The target is a winged helix-turn-helix domain-containing protein from the Terrabacteria group, possibly just one domain of it.

Target sequence: MLTVGDLTLDPATRAVARGGEPIALRPKEHALLELFMRRPGEVLERAEILDKVWDLHFDGMSNVVDSHVKSLRSKIGKDKIETVWRVGYRLLP

Starting nanobody, numbered sequentially along the chain: DVQLQASGGGSVQAGGSLRLSCVASQNIFPIMVSGWYRQVPGSQRERVALILGDRISYAGSVEGRFTISRDNAKNSIYLQMNNLKPEDSAVYYCRAVDDYDYWGQGTQVTVSS

Predicted structure:
């Protein structure tokens, strides 16, 4: 069971909740949130996110990370994930 | 839903060539990161080649021997494999990924010395 603030994620059941309320995530949104929740407060570079979540090694060409962060923000709260300009993203505790 | 169908595998002697094909049930290859992976039993699946738009990336072990291409009219991607070596023997899988992750069923490539 991972807990960061009011977010909970159970890796065994794949259940995700905010303040106890269940949240439905698409598969890559779930994987992205789990990556963030295992390293709360850490700045994760876009290239590392792309590698860890998508198993992709493209030289800066995919918008998939940015689009998934946008979608995830809409589901877990806009204030949960901070953009770190020119580096990546971090989950705020 | 989207389905990927890989074909073109077979047995060939070292130094030979094969061309793999992957057809999609919908027109997804122009917009999704797409490509080929391979797996030998007991090992992790490894990236072989990826394509998005006009950008292409190859694994070092296949660069110069393999060529990935896309034919949008046929909803297909291809892997031309030249100068095949026994270590290229594996099950090859095509993949397309963005919000969702689609994998074709594998096609066996066997290279004998």
């Amino acid at each position: 069971m991972l807990t960061v603030g009011d977010l909970t994620l159970d890796p065994a059941t794949r259940a995700v909740a905010r303040g106890g309320e269940p949240i439905a995530l698409r598969p890559k949104e779930h994987a992205l949130l789990e990556l963030f929740m295992r390293r709360p407060g850490e700045v994760l570079e876009r290239a590392e996110i792309l590698d860890k979540v998508w198993d992709l090694h493209f030289d800066g060409m995919s918008n998939v990370v940015d689009s998934h962060v946008k979608s995830l923000r809409s589901k877990i709260g806009k204030d949960k994930i901070e953009t770190v300009w020119r580096v990546g993203y971090r989950l705020l505790p | 839903d989207v389905q990927l169908q890989a074909s073109g595998g077979g047995s060939v002697q070292a130094g030979g060539s094969l061309r793999l094909s992957c057809v999609a049930s919908q027109n997804i290859f122009p917009i999704m990161v797409s490509g080929w992976y391979r797996q030998v039993p007991g090992s992790q699946r490894e990236r072989v080649a990826l394509i998005l738009g006009d950008r292409i990336s190859y694994a070092g072990s296949v660069e110069g021997r393999f060529t990935i291409s896309r034919d949008n009219a046929k909803n297909s991607i291809y892997l031309q494999m030249n100068n095949l070596k026994p270590e290229d023997s594996a099950v090859y899988y095509c993949r397309a990924v963005d919000d969702y992750d689609y994998w074709g069923q594998g096609t066996q490539v066997t290279v004998s010395s």

None of these binders was made or tested, so every structure and binding effect here is a prediction.

## Mutant 1: V33I

V33I, in CDR1, leaves the modelled interface about as good as that of the starting design. The binder's Val33 rests against target Leu56. Isoleucine, one carbon larger, keeps that hydrophobic contact and also reaches target Val64. The extra reach brings no clear benefit, so valine stays.

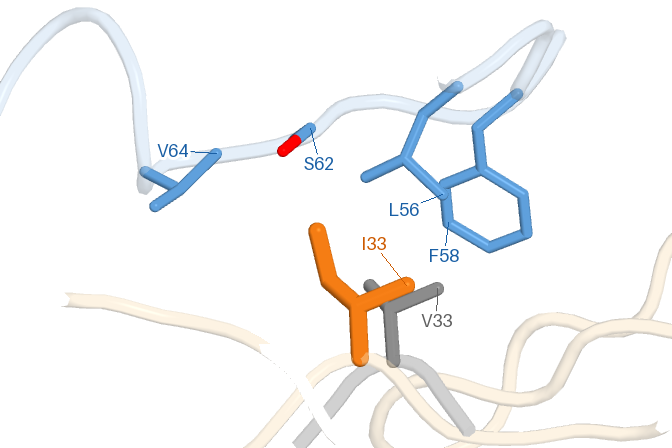
V33I near target Leu56, Phe58, Ser62 and Val64, with the old side chain gray, the new one orange and target residues blue. Only one of the repeated predictions is pictured each time, with dashes for its possible hydrogen bonds; some don't hold up in repeat predictions, and the text doesn't count them.

## Mutant 2: D99G

With D99G, in CDR3, the modelled interface deteriorates. The binder's Asp99 lies against target Arg26 and His68, forming a salt bridge with the first and a hydrogen bond with the second. Glycine has no side chain to do either and makes the loop more flexible, which may be why the mutant finds no reliable binding position.

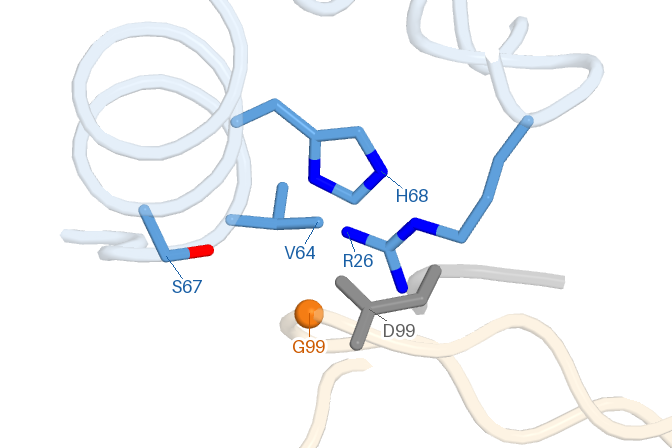
D99G with target Arg26, Val64, Ser67 and His68.

## Mutant 3: D98G

Making D98G, one position earlier, leaves the modelled interface essentially level. The binder's Asp98 hydrogen-bonds to target Trp54 through its backbone, whereas glycine only grazes target Trp54, Met61 and Val64. Binder Val33 and Leu52 each lose a contact too, and Asp99 loses its salt bridge. The contacts do not explain why these losses are tolerated, but the Asp98 side chain seems to contribute little. The starting design remains the best so far.

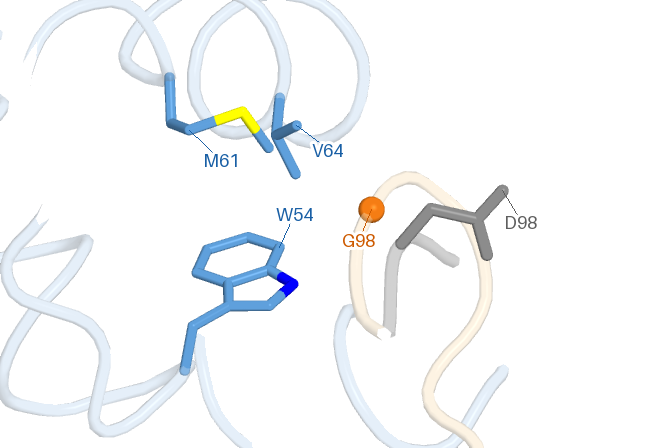
D98G with target Trp54, Met61 and Val64.

## Mutant 4: R95N/D99Y

R95N/D99Y changes two CDR3 residues, and the modelled interface deteriorates. The binder's Arg95 sits near the like charge of target Lys28, but also hydrogen-bonds to the backbone of target Trp54 and Asp55. Asparagine would remove the repulsion yet may be too short for those bonds, while tyrosine removes the negative charge facing target Arg26. The complex cannot be modelled with confidence, and either mutation could be responsible.

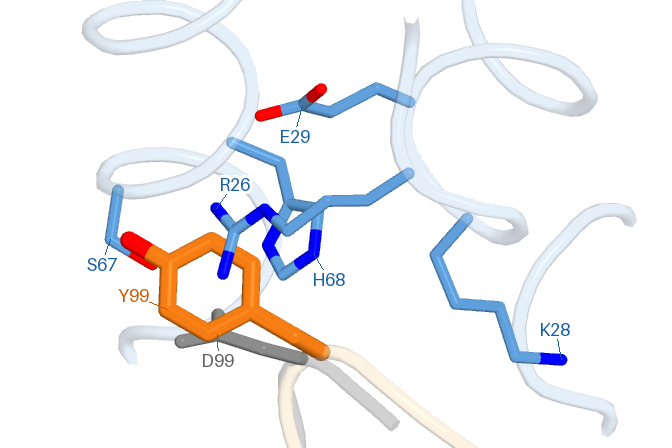
D99Y, laid onto the earlier design's pose, with target Arg26, Lys28, Glu29, Ser67 and His68.

## Mutant 5: D99L

The modelled interface deteriorates with D99L, and again no dependable pose emerges. Leucine is roughly the shape of aspartate but offers target Arg26 and His68 neither charge nor hydrogen bonds. Together with the glycine and tyrosine mutants, this suggests that filling the space is not enough and that this basic patch prefers an acidic partner.

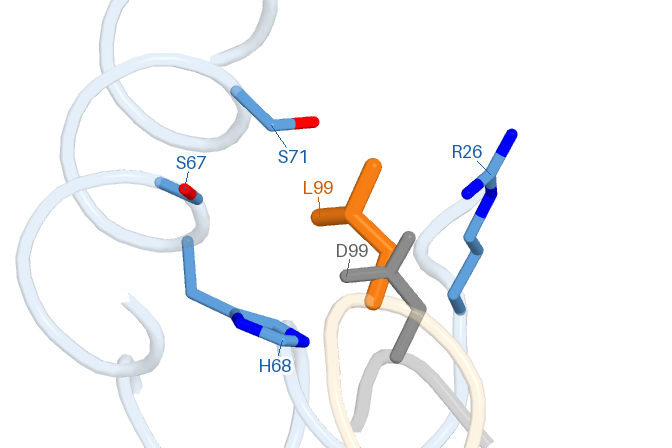
D99L with target Arg26, Ser67, His68 and Ser71.

## Mutant 6: V97N

When CDR3 carries V97N, the modelled interface deteriorates. The binder's Val97 makes a hydrophobic contact with target Leu56, and with asparagine the binder's placement becomes uncertain. A plausible reason is that an amide pressed against leucine gives up its hydrogen bonds to water and gets none back.

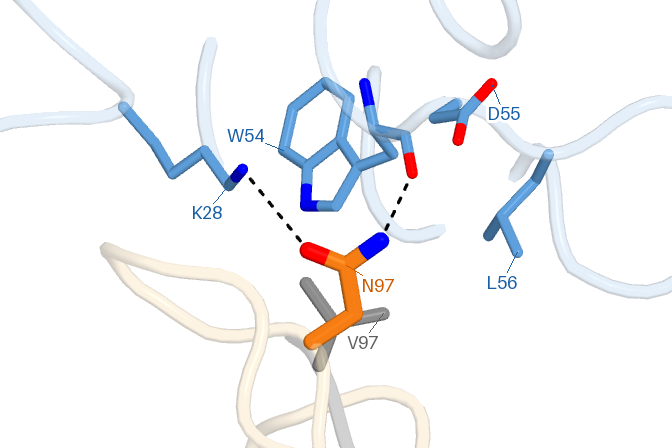
V97N with target Lys28, Trp54, Asp55 and Leu56.

## Mutant 7: I51P/D101T

I51P/D101T pairs a CDR2 mutation with one in CDR3, and the modelled interface deteriorates. The binder's Ile51 hardly meets target Phe58, but proline, which lacks a backbone NH, could distort the strand there. Threonine cannot reproduce the salt bridge from binder Asp101 to target Lys28. No convincing complex results, and the two effects cannot be separated.

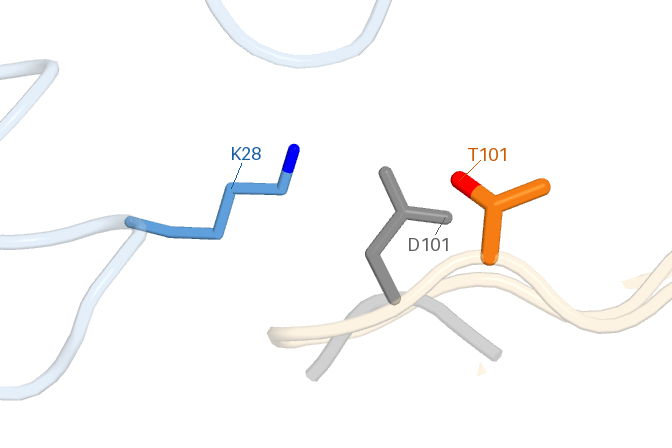
D101T with target Lys28.

## Mutant 8: L50M/D98W

L50M/D98W also pairs CDR2 with CDR3, and the modelled interface improves. The binder's Leu50 touches target Leu56 and Phe58, while the more flexible methionine touches Leu56 and Met61. Binder Trp98 keeps the backbone hydrogen bond to target Trp54 and lays its broad ring against Val64 and His68. Next door, binder Asp99 trades its hydrogen bond to His68 for a backbone-to-backbone bond with target Lys28.

Covering more of the target's helix with tryptophan is an appealing explanation, but neither mutation is tested alone. Both are carried forward in what is now the best design so far.

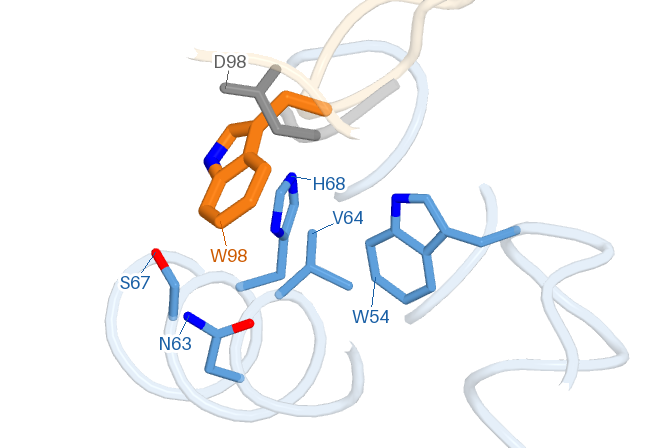
D98W with target Trp54, Asn63, Val64, Ser67 and His68.

## Mutant 9: L52S/R95M

Adding L52S/R95M, in CDR2 and CDR3, makes the modelled interface deteriorate. The binder's Leu52 now touches target Met61, whereas serine meets Phe58 and hydrogen-bonds to Ser62. Methionine at binder position 95 removes the like charge near target Lys28, but loses the bond to the Trp54 backbone and holds no lasting contact. Other contacts shift in both directions. Both mutants lacking Arg95 fare worse, which hints that its hydrogen bonding outweighs the repulsion, though each carries a second mutation.

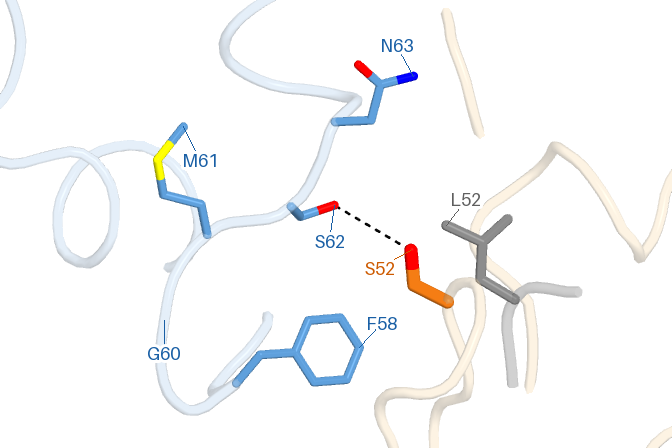
L52S with target Phe58, Gly60, Met61, Ser62 and Asn63.

## Mutant 10: L52D

With L52D alone, the modelled interface improves greatly. The binder's residue 52 moves its contact from target Met61 to Phe58. Binder Val33 and Met50 now reach Phe58 as well, and framework Tyr37 gains a hydrogen bond to target Asp55, while binder Arg55 loses contact with target Gly60.

Aspartate is not an obvious partner for an aromatic ring, and it forms no salt bridge here. The gain may be indirect, with a short side chain letting the target's loop settle against several binder residues, though the contacts leave the role of the charge unexplained. Asp52 joins the best design so far.

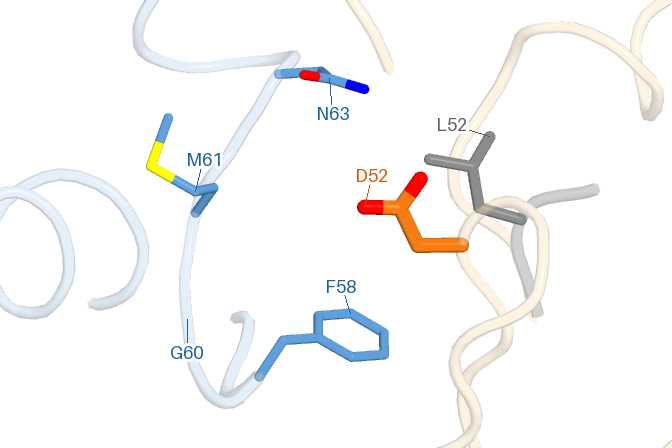
L52D with target Phe58, Gly60, Met61 and Asn63.

## Mutant 11: V33L/D101Y

Under V33L/D101Y, in CDR1 and CDR3, the modelled interface deteriorates sharply. Binder Leu33 keeps valine's contacts with target Leu56 and Phe58 and adds the target's Leu50. Binder Tyr101 replaces the salt bridge to target Lys28 with a hydrogen bond, and both touches Trp54 and bonds to its backbone. New bonds also reach target Ser62 and Asn63.

However, target Asp55 loses its hydrogen bonds from binder Tyr37 and its salt bridge with binder Arg47. Whichever mutation drives this, the added contacts apparently cannot make up for the lost polar anchors.

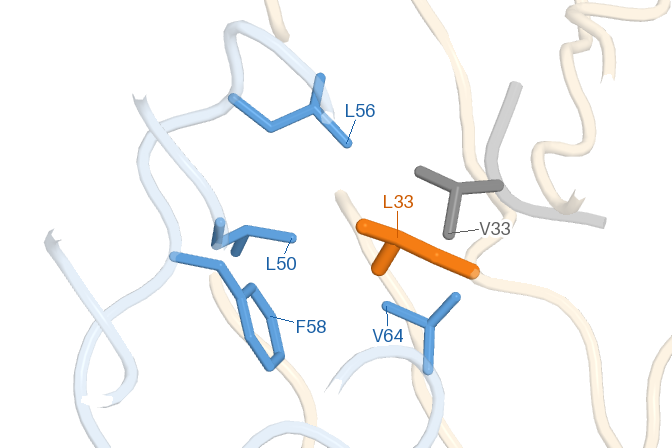
V33L with target Leu50, Leu56, Phe58 and Val64.

## Mutant 12: Y100A

Y100A trims a CDR3 side chain, and the modelled interface improves. The binder's Tyr100 lies against target Arg26 and Pro27, and alanine keeps only the Pro27 contact. Binder Trp98 gains a hydrogen bond from its backbone to target His68, while Val33 loses touch with target Phe58. The ring seems dispensable, and removing it may let CDR3 sit more comfortably. The best design so far now includes Ala100.

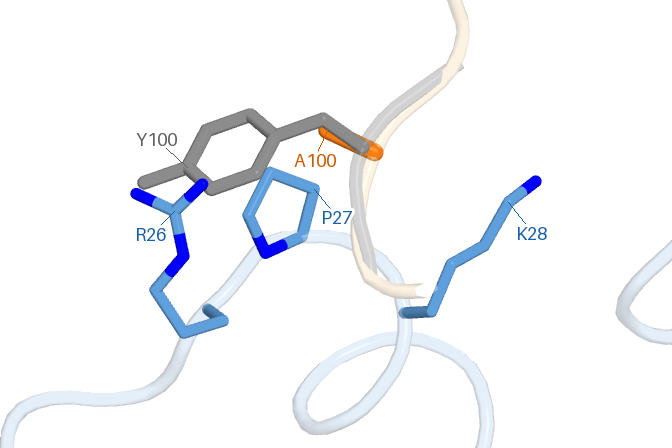
Y100A with target Arg26, Pro27 and Lys28.

## Mutant 13: V97F

The modelled interface deteriorates markedly with V97F. In the best design so far, binder Val97 nestles against target Trp54, and phenylalanine leaves no trustworthy pose. Since it is still hydrophobic, the likely problem is size, or the loss of valine's branched shape in supporting the loop.

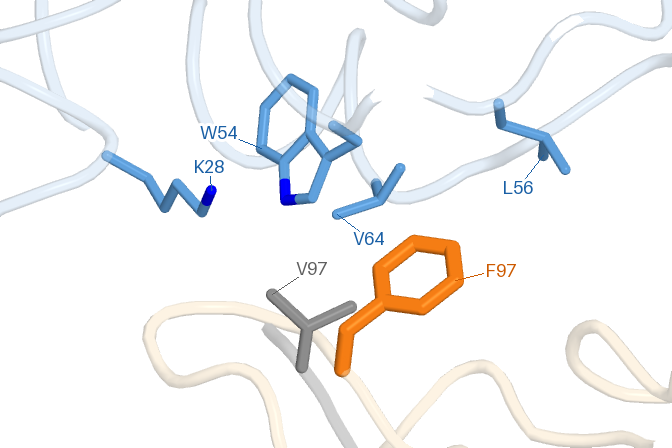
V97F with target Lys28, Trp54, Leu56 and Val64.

## Mutant 14: D52L/W98L

D52L/W98L puts leucine in both CDR2 and CDR3, and the modelled interface deteriorates severely, with no well-defined complex. The first mutation reverses the large gain of mutant 10. The second removes the binder ring that covers target Asn63, Val64 and His68. Losing Asp52 might be enough by itself, so this does not establish how much Trp98 matters.

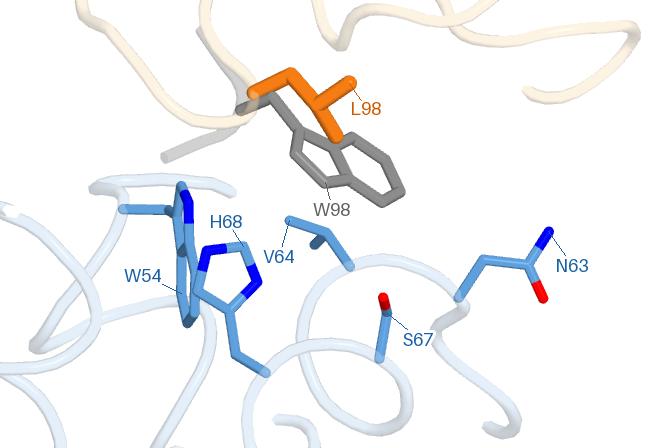
W98L, laid onto the earlier design's pose, with target Trp54, Asn63, Val64, Ser67 and His68.

## Mutant 15: V97W

With V97W, the modelled interface deteriorates heavily. Tryptophan is bulkier still than phenylalanine, and the binder again cannot be placed reliably. Two large residues and one polar residue have now fared worse than valine, suggesting that the space beside target Trp54 and Leu56 suits something both small and nonpolar.

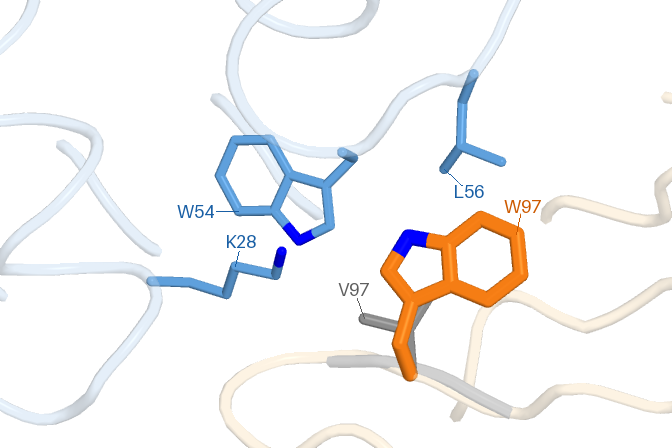
V97W, laid onto the earlier design's pose, with target Lys28, Trp54 and Leu56.

## Mutant 16: D101I

D101I causes the modelled interface to deteriorate steeply. Isoleucine cannot form the salt bridge between binder Asp101 and target Lys28, and the pose becomes uncertain. The earlier threonine and tyrosine mutants point the same way, but this one isolates the position. The acid probably matters both as a partner for Lys28 and as a counterweight to the nearby binder Arg95.

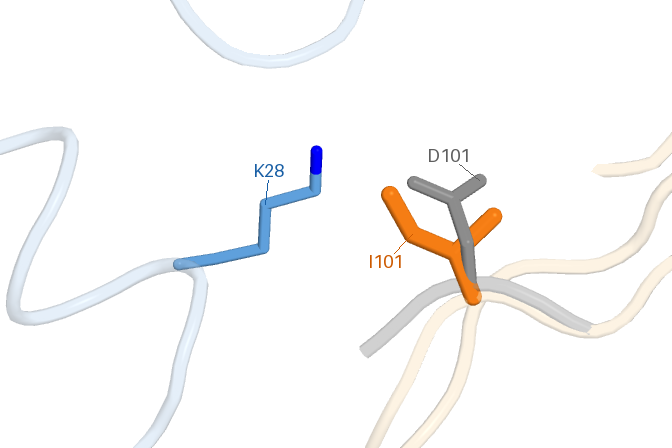
D101I, laid onto the earlier design's pose, with target Lys28.

## Mutant 17: D52K

D52K reverses a charge in CDR2, and the modelled interface deteriorates. Lysine touches target Met61 instead of Phe58, as leucine did just before aspartate replaced it. Binder Arg55 loses its hydrogen bonds to the backbone of target Asp59 and Met61, and binder Trp98 loses contact with target Asn63. A long, positive side chain may displace the neighbouring arginine, but length and charge cannot be told apart here.

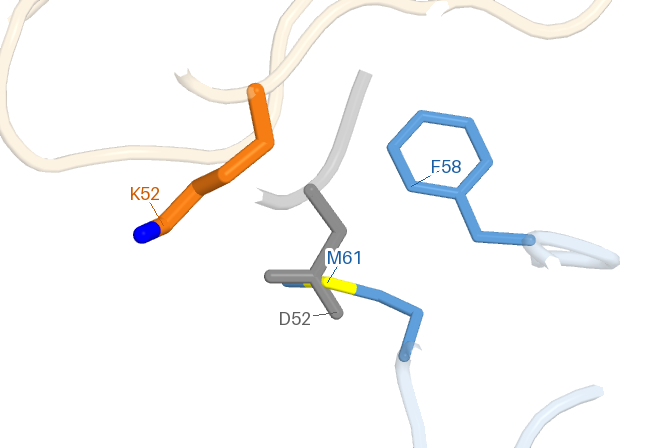
D52K with target Phe58 and Met61.

## Mutant 18: S57Y

On making S57Y in CDR2, the modelled interface deteriorates. The binder's Ser57 touches target Phe58 and hydrogen-bonds to the backbone of target His57. Tyrosine touches both residues but loses that bond. Binder Arg47 shifts from its hydrogen bonds with target Asp55 and His57 toward Asp51 and Leu56, and binder Tyr37 loses a bond to Asp55. The larger ring appears to disrupt a polar network that serine fits into.

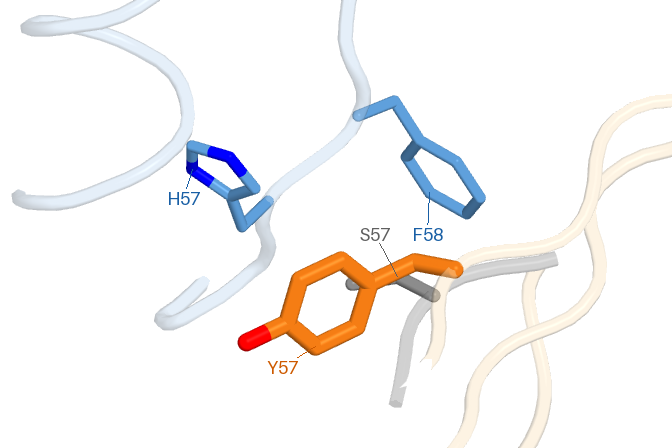
S57Y with target His57 and Phe58.

## Mutant 19: R55G

R55G removes a CDR2 side chain, and the modelled interface deteriorates dramatically. The binder's Arg55 lies along target Phe58 and hydrogen-bonds to the backbone of Asp59 and Met61, whereas glycine keeps no stable contact. Binder Ser57 also loses its bond to target His57, and new contacts from binder Asp52 to target Ser62 do not compensate. Arginine's long chain and multiple hydrogen-bond donors probably hold this target loop in place.

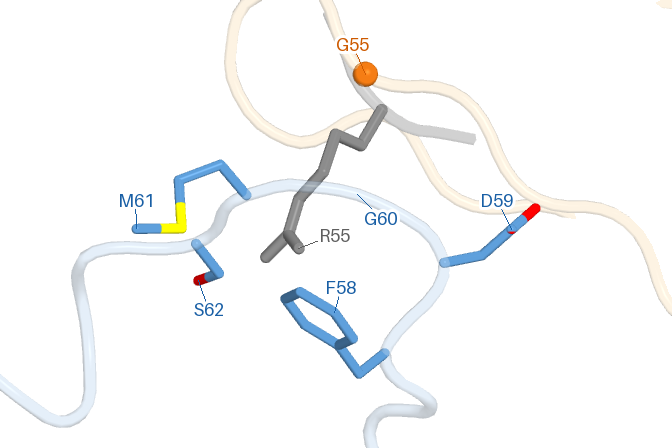
R55G with target Phe58, Asp59, Gly60, Met61 and Ser62.

## The resulting design

The best design overall is mutant 12, which carries L50M/L52D/D98W/Y100A. Its interface is confidently modelled and predicted to be far better than the starting one.

Final sequence: DVQLQASGGGSVQAGGSLRLSCVASQNIFPIMVSGWYRQVPGSQRERVAMIDGDRISYAGSVEGRFTISRDNAKNSIYLQMNNLKPEDSAVYYCRAVWDADYWGQGTQVTVSS

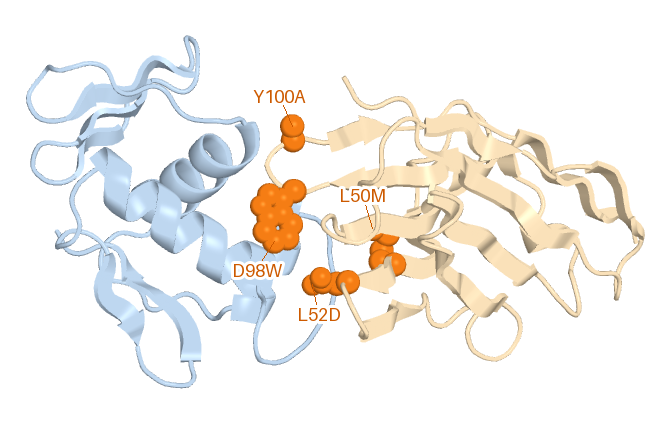
The whole final complex, with the target pale blue, the binder pale orange and the side chains that differ from the start as orange spheres.

## What this target wants

The predictions favor a binder that grips the target's loop from Asp55 to Met61 with both hydrophobic contacts and hydrogen bonds. Binder Val33 and Met50 cover target Leu56, while Met50, Asp52, Arg55 and Ser57 surround Phe58. Aspartate is the best residue tried at position 52. Position 55 appears to need arginine's reach to the loop backbone, and position 57 a small hydrogen-bonding side chain. Framework Tyr37 and Arg47, though never mutated, anchor target Asp55.

In CDR3, the predictions favor acids at 99 and 101, facing target Arg26 and Lys28, a small hydrophobe at 97 against Trp54, and alanine over tyrosine at 100 beside Pro27. They more tentatively support Trp98 across Val64 and His68, and Arg95 bonding to the Trp54 backbone.

They argue against removing those acids or Arg55, against aromatic or polar residues at 97, against leucine or lysine at 52, and against gaining extra contacts at the expense of the hydrogen bonds around target Asp55 and His57.